Nanobody mutations against a putative phage transglycosylase from Clostridium

Target sequence: MVSCNKCNKDFEIQIKTKYYYGIEVQYFICPHCNEKYTYAVIDDYIREKRKELNNIKEKIKQCTKEKQVNKLINEQRKIIRNMKQYSDDYVKRLELGTQ

Starting nanobody (both chains are numbered sequentially): EVQLQASGGGLVQAGGSLRLSCAASRSLSSFISMGWYRQAPGKQRELVASITVFGVTNYPDSVKGRFAISRDNAENTVYLQMNSLKPEDTAVYYCNTLSRRLREFWGQGTQVTVSS

The predicted pose of the binder on its target:
Amino acid sequence: MVSCNKCNKDFEIQIKTKYYYGIEVQYFICPHCNEKYTYAVIDDYIREKRKELNNIKEKIKQCTKEKQVNKLINEQRKIIRNMKQYSDDYVKRLELGTQ
Amino acid sequence: EVQLQASGGGLVQAGGSLRLSCAASRSLSSFISMGWYRQAPGKQRELVASITVFGVTNYPDSVKGRFAISRDNAENTVYLQMNSLKPEDTAVYYCNTLSRRLREFWGQGTQVTVSS
Repeated sequence: MVSCNKCNKDFEIQIKTKYYYGIEVQYFICPHCNEKYTYAVIDDYIREKRKELNNIKEKIKQCTKEKQVNKLINEQRKIIRNMKQYSDDYVKRLELGTQ
Repeated sequence: EVQLQASGGGLVQAGGSLRLSCAASRSLSSFISMGWYRQAPGKQRELVASITVFGVTNYPDSVKGRFAISRDNAENTVYLQMNSLKPEDTAVYYCNTLSRRLREFWGQGTQVTVSS
């Protein structure tokens, strides 16, 4: 449940996906005023980082030493933070393009 | 609206090189992705290179290591460097862009012919 920034009416988000040759754009539309809002942009950088996170997840499952597990968890957190900033930069550019 | 002018095609011998240019009528910063596609007679149009606003490139295996996409923001131009050309690279090459409003724009094609 979110409020539309343009018309101020509440609605449930329904994520829609459009694929543009190497990019996946996830967005939603306000059903009251048809304003589009970008949720996420995924490119090969993000897809590669997702693979890296999965590899670290598997290493954690096989690791029995707490100090090594904590190191791997910290590595995961850094990657997730960087991915979020990267995706947010795309979303910001798309929102500026609506001007 | 957005105009894209592709150029640089021509006839080249196998093993040779060409550089294609795509001049845009707007700043490249207005696009979230830019790319090159090709279409040979009787075949579907296929991606050969793309580059995002953040510089992330994508290539199919058929051209990976031989083609390189780049951009010059000062000249509003996207380039495709094609090296080690093969006869199967013969096609009409098109540039395209995806705007920040998620609209696609296409240039006219430029013919690339690679002789054996």

All structures here, and all verdicts on whether a mutation strengthens, weakens or preserves binding, come from computation rather than measurement.

The starting nanobody has no reliable modelled position on the target, so R101, in its CDR3 loop, has no known partner. Is predicted binding better after R101E, or not? Not. It's worse. The model still cannot place the binder, so no contact explains the cost of reversing this charge. The starting design remains the parent sequence.

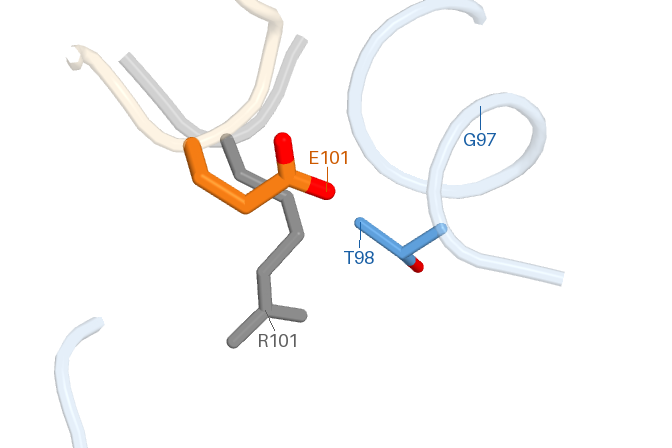
R101E near target G97 and T98, with the old side chain gray, the new one orange and target residues blue. Each close-up shows one of several predicted models, with close polar atoms joined by dashes; the description keeps to bonds found in a majority of the models.

Binder G35, in CDR1, has no side chain and no established contact. True or false: G35W makes the nanobody a weaker predicted binder. False, it becomes a far stronger one. The tryptophan lies against target Y20 and I23 and hydrogen-bonds to the backbone of Y21. Its broad ring probably anchors the binder on this hydrophobic patch. G35W enters the parent sequence.

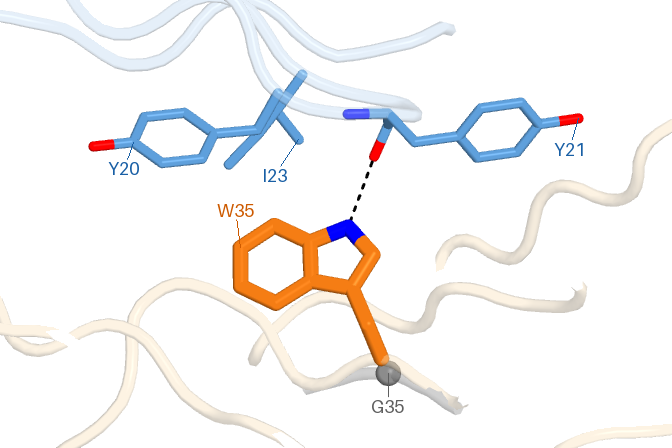
G35W with target Y20, Y21 and I23.

In CDR1, S29 only grazes target R93, L94 and G97, while F54 in CDR2 rests on target Y86, D89, Y90 and R93. Say whether S29D+F54L hurts or helps predicted binding. It helps. D29 forms a salt bridge with R93, and the smaller L54 keeps Y86 and Y90, though binder S30 and N58 lose contact with target T98 and G22, respectively. The new charge pair is a plausible reason, but the mutations' effects cannot be separated. Both are carried forward.

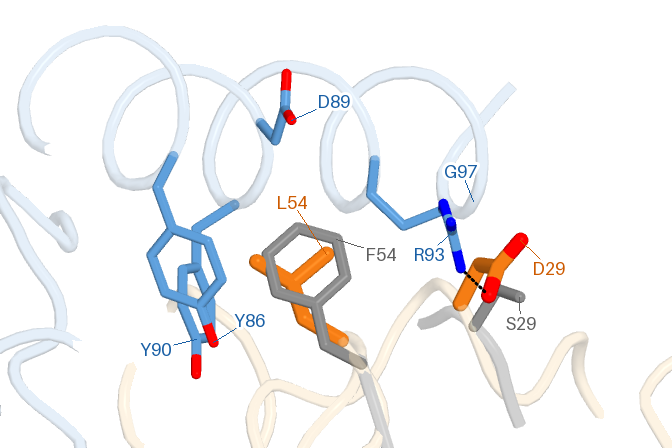
S29D+F54L with target Y86, D89, Y90 and R93.

R100, in CDR3, hydrogen-bonds through its backbone to target T38 and leans on target L94 and T98. Is binding expected to be better after R100Y? Not better; about the same. Tyrosine preserves those interactions and adds side-chain contact with T38 and R93, while binder I32 and V53 come away from L94. Gains and losses may cancel, and the backbone bonds evidently do not need arginine. The parent sequence keeps R100.

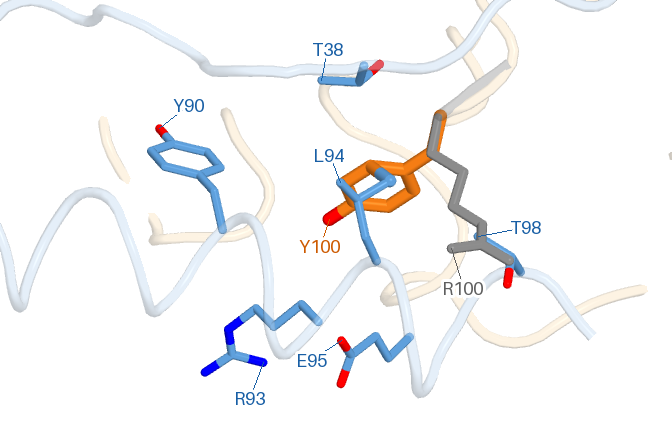
R100Y with target T38, R93, L94 and T98.

S33 in CDR1 hardly reaches target I23, and N58 in CDR2 touches target Y21 and hydrogen-bonds to D44. True or false: S33H+N58I weakens modelled binding. True, and by a lot. H33 meets target D43 and hydrogen-bonds to Y90, while I58 touches D44 without bonding to it. The binder shifts position, gaining contacts at target Y20 and Y21 but losing the salt bridge to R93. Either the bulkier histidine or the missing asparagine bond could be responsible. Neither mutation is kept.

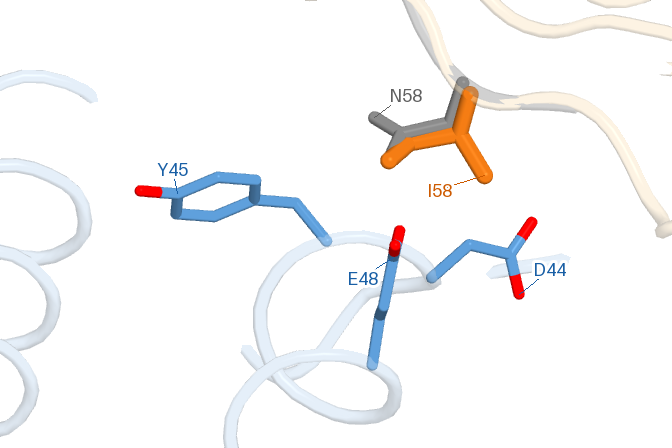
N58I with target D44, Y45 and E48.

Binder W35 engages target Y20, Y21 and I23, and binder R100 engages target T38, L94 and T98. Does W35G+R100F hurt or help in the prediction? It hurts. Glycine makes no lasting contact. F100 reaches R93 and L94 but loses the backbone-to-backbone bond with T38, and binder I32 slips off T38 and L94. Given what tryptophan brought earlier, its removal is the likelier cause, although this design alone cannot show that. The parent sequence stands.

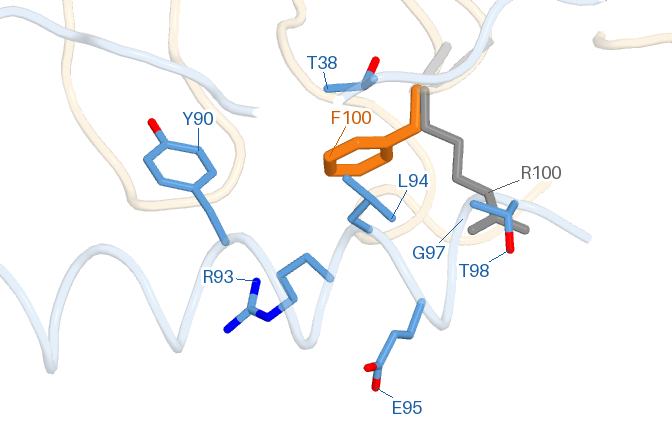
R100F, in the W35G+R100F design, with target T38, R93 and L94.

In the parent sequence, R101 now sits against target E35 and Y37 and forms a salt bridge with E35. Is predicted binding better after R101K, or not? Not better; essentially unchanged. Lysine keeps the bridge but lets go of Y37. Nearby, binder R103 loses both its own bridge to E35 and an unfavorable approach to target K6. This edge of the interface seems to accept either positive side chain, and R101 stays.

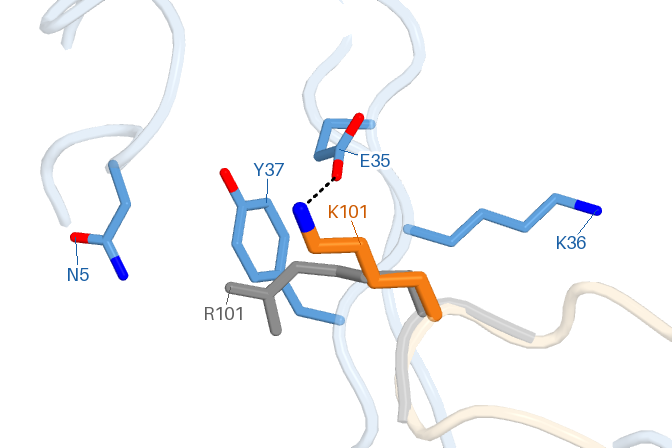
R101K with target E35, K36 and Y37.

Next, R100, with its backbone on target T38 and its side chain on L94 and T98, is changed with the binder's W35 left in place. True or false: R100F alone makes a weaker predicted binder. False; binding barely shifts. Phenylalanine retains the T38 hydrogen bonds and touches T38, R93 and L94, while binder I32 and V53 lose L94, much as with tyrosine. This points to W35G as the main cost in the earlier pair. R100F is not adopted.

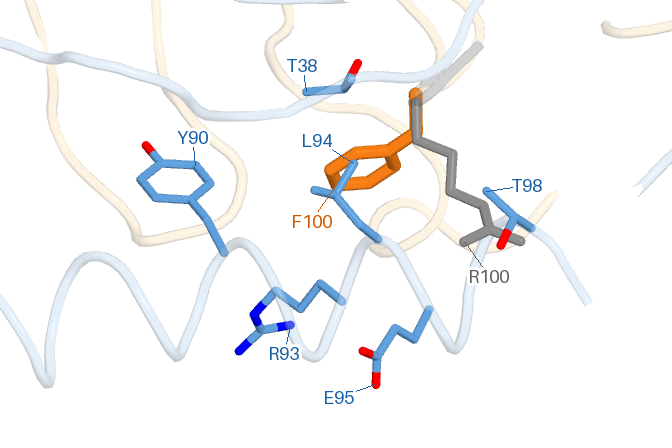
R100F with target T38, Y90, R93 and L94.

Binder D29 is salt-bridged to target R93, and F31, also in CDR1, just brushes target L94. Say whether D29V+F31L hurts or helps computed binding. Hurts. Valine only skims R93, L94 and G97, and L31 is as peripheral as the phenylalanine was. Binder L54 picks up contact with R93, but the salt bridge is gone. That loss is the likeliest explanation, though F31L may contribute. Both mutations are dropped.

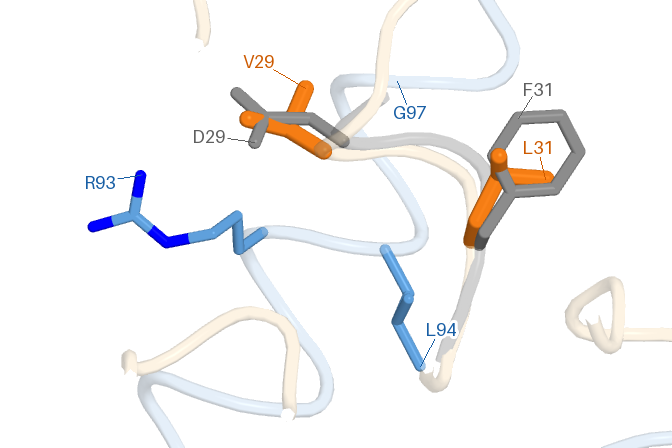
D29V+F31L with target R93, L94 and G97.

L102, in CDR3, nestles against V25, Y27 and T38 on the target's strands. Does the model find binding better after L102I? No, about equal. Isoleucine holds Y27 and T38 and trades V25 for K36. Binder E104 gains target Y20, while binder R103 moves away from target E35 and K6. The site appears to accommodate either shape of a medium hydrophobic side chain. The parent sequence retains leucine.

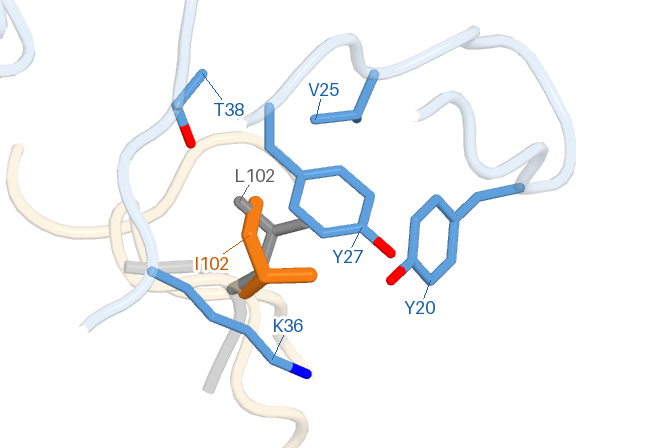
L102I with target V25, Y27, K36 and T38.

I32, in CDR1, contacts target T38, V41 and L94. True or false: I32N is expected to weaken binding. True, it becomes far weaker. The binder can no longer be placed reliably on the target. Isoleucine spans a largely nonpolar spot between the target's strands and a helix, where a polar amide would probably give up water without finding enough hydrogen-bond partners. I32 is retained.

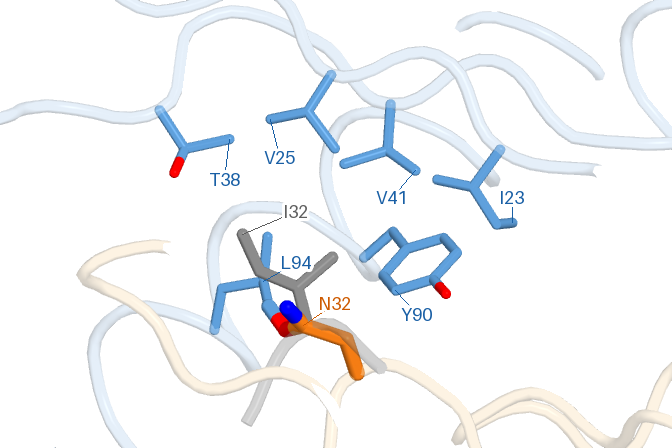
I32N with target T38, V41 and L94.

V56, in CDR2, touches target D43. Would V56L hurt or help, according to the prediction? It helps. Leucine reaches target D44 as well as D43. Elsewhere, binder E104 gains target Y20 and binder N58 loses target Y21. Although its neighbors are acidic, the longer side chain can lie along their carbon atoms, and that extra coverage may explain the gain. V56L joins the parent sequence.

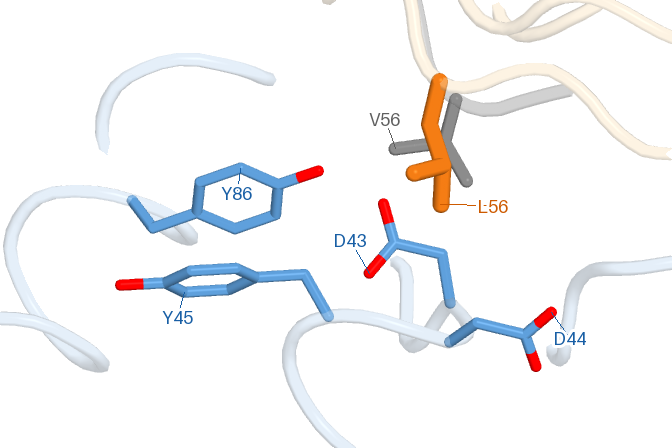
V56L with target D43, D44, Y45 and Y86.

Binder L56 now covers target D43 and D44, and L98 in CDR3 rests against target Y20. Is modelled binding better after L56I+L98W, or not? Not. It's much worse, and no dependable binding position remains. Tryptophan may be too large beside Y20, which binder W35 already touches, or isoleucine may fit poorly at 56. With both changed together, the cause stays open. The two leucines remain.

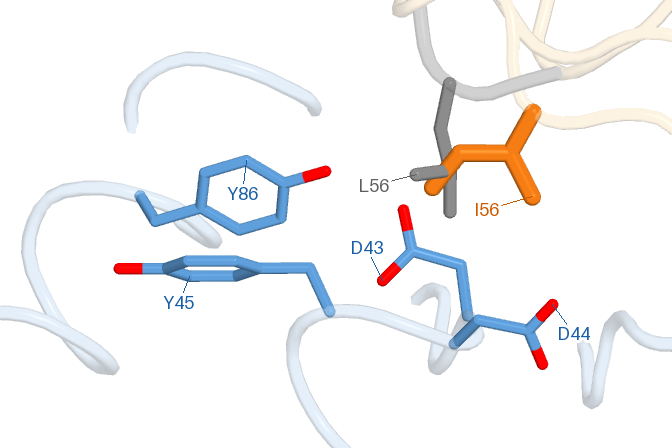
L56I with target D43, D44, Y45 and Y86.

In the current parent sequence, L54 lies along target Y86, D89, Y90 and R93, while W35 holds target Y20, Y21 and I23. True or false: W35G+L54Q lowers predicted affinity. True, sharply. The model finds no trustworthy arrangement of the two proteins. Hydrophobic contact is presumably lost at two separate patches. The drop exceeds that of W35G+R100F, hinting that glutamine adds a cost, but it is not tested alone. The pair is discarded.

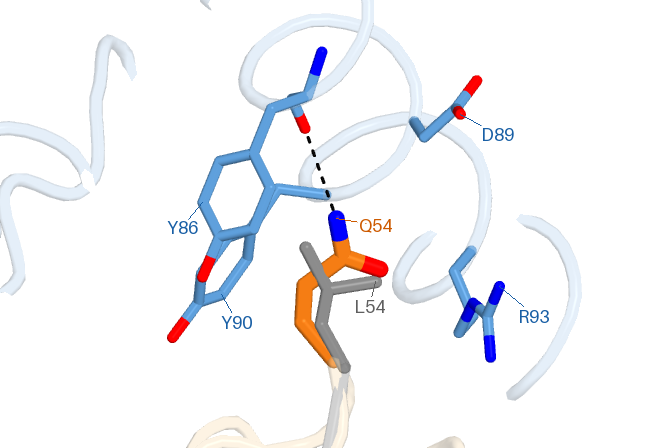
L54Q with target Y86, D89, Y90 and R93.

Binder L54 sits on that same helix face, and binder R101 touches target Y37 and pairs with E35. Say whether L54F+R101S hurts or helps predicted binding. Neither. Phenylalanine covers Y86, D89 and Y90, while serine loses the salt bridge and scarcely reaches target E35 and K36. The hydrogen bond to Y90 passes from binder T52 to the backbone of binder I32. Unless the effects offset each other, 54 accepts either hydrophobic residue and the bridge from 101 is dispensable. The parent sequence is unchanged.

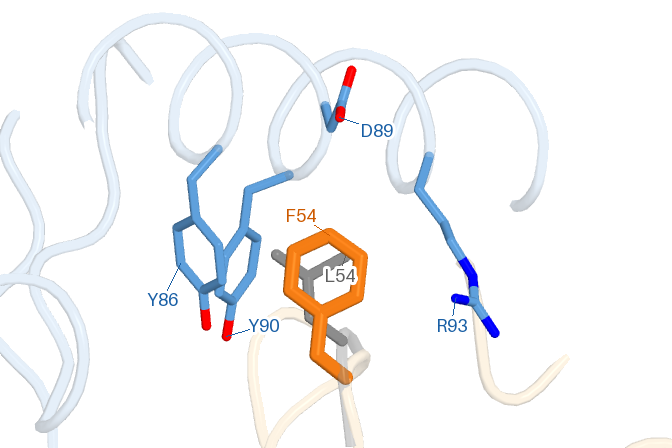
L54F with target Y86, D89, Y90 and R93.

Consider binder L54, beside target Y86, D89, Y90 and R93, together with binder R100, beside target T38, L94 and T98. Is binding computed to be better after L54D+R100K? No, it is far worse, with no credible placement of the binder. Aspartate would put a negative charge against two aromatic rings and close to D89, which seems unfavorable, but the lysine cannot be cleared of blame. Neither is carried forward.

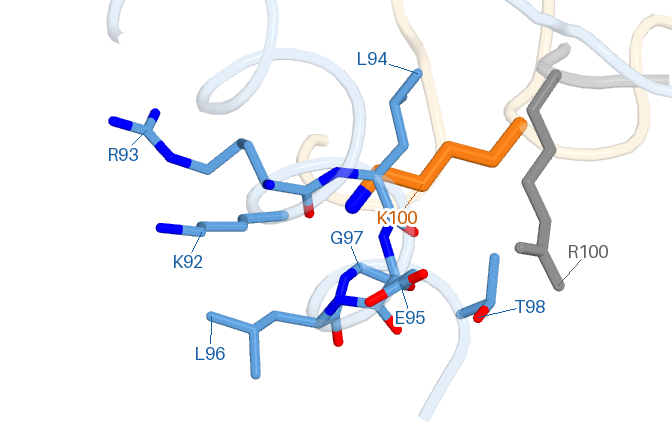
R100K with target R93, L94, E95 and T98.

S30, in CDR1, makes only glancing contact with target L94, G97 and T98. True or false: S30E makes a weaker binder in the model. False, it becomes a stronger one. Glutamate does no more than graze L94, so direct contacts do not explain the gain. A longer-range attraction to target R93 or a subtle change in the loop is possible. S30E becomes part of the parent sequence.

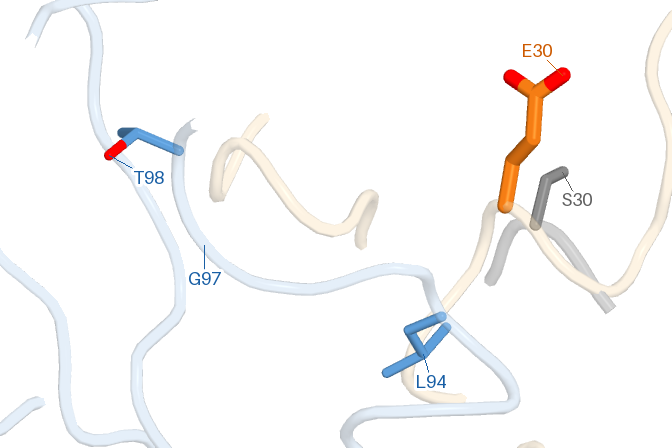
S30E with target L94, G97 and T98.

Binder R100 still bonds to target T38 through its backbone, and now also hydrogen-bonds to the backbone of target L94 and touches L96. Does R100L hurt or help predicted binding? It hurts badly. Leucine keeps the T38 bonds and touches T38 and L94, but loses the L94 hydrogen bond and the L96 contact. Binder V53 gains a backbone bond to target R93. Since tyrosine and phenylalanine were tolerated in an earlier parent sequence, lost charge alone is an unlikely explanation, and leucine may lack the reach or flat surface of the others. R100 stays.

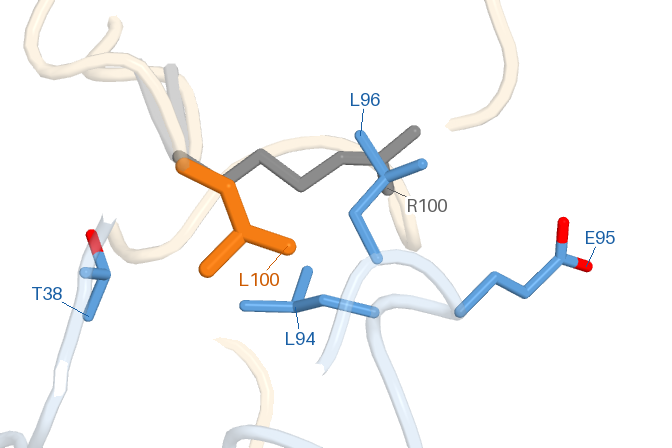
R100L with target T38, L94, E95 and L96.

The best design overall carries S29D+S30E+G35W+F54L+V56L. It has a confidently modelled interface and is predicted to bind far better than the starting nanobody.

Its sequence is: EVQLQASGGGLVQAGGSLRLSCAASRSLDEFISMWWYRQAPGKQRELVASITVLGLTNYPDSVKGRFAISRDNAENTVYLQMNSLKPEDTAVYYCNTLSRRLREFWGQGTQVTVSS

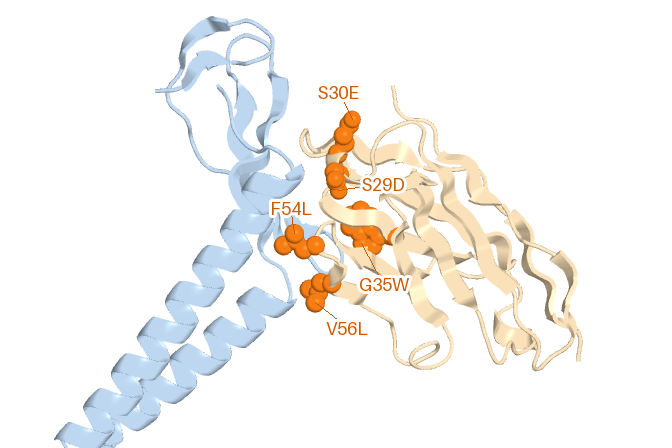
The final complex, with the target pale blue, the binder pale orange and side chains that differ from the start as orange spheres.

Against this target, the predictions favor a hydrophobic center with polar contacts around it. They most clearly favor tryptophan at binder position 35, against target Y20, Y21 and I23, and nonpolar isoleucine at 32, among target V25, T38, V41 and L94. Leucine or phenylalanine at 54 suits target Y86 and Y90, leucine at 56 suits D43 and D44, and leucine or isoleucine at 102 suits Y27 and T38. Binder position 100 bonds to target T38 through its backbone and appears to need arginine or an aromatic ring.

At the rim, the favored binder has aspartate at 29 facing target R93, glutamate at 30, and asparagine at 58 bonded to target D44. Position 101 looks more forgiving, though glutamate there fared worse in the starting design. The predictions argue against glycine at 35, asparagine at 32 and leucine at 100. They also caution against polar or acidic residues at 54, valine at 29, histidine at 33, isoleucine at 56 or 58, and tryptophan at 98, although each of these was tried only alongside another mutation.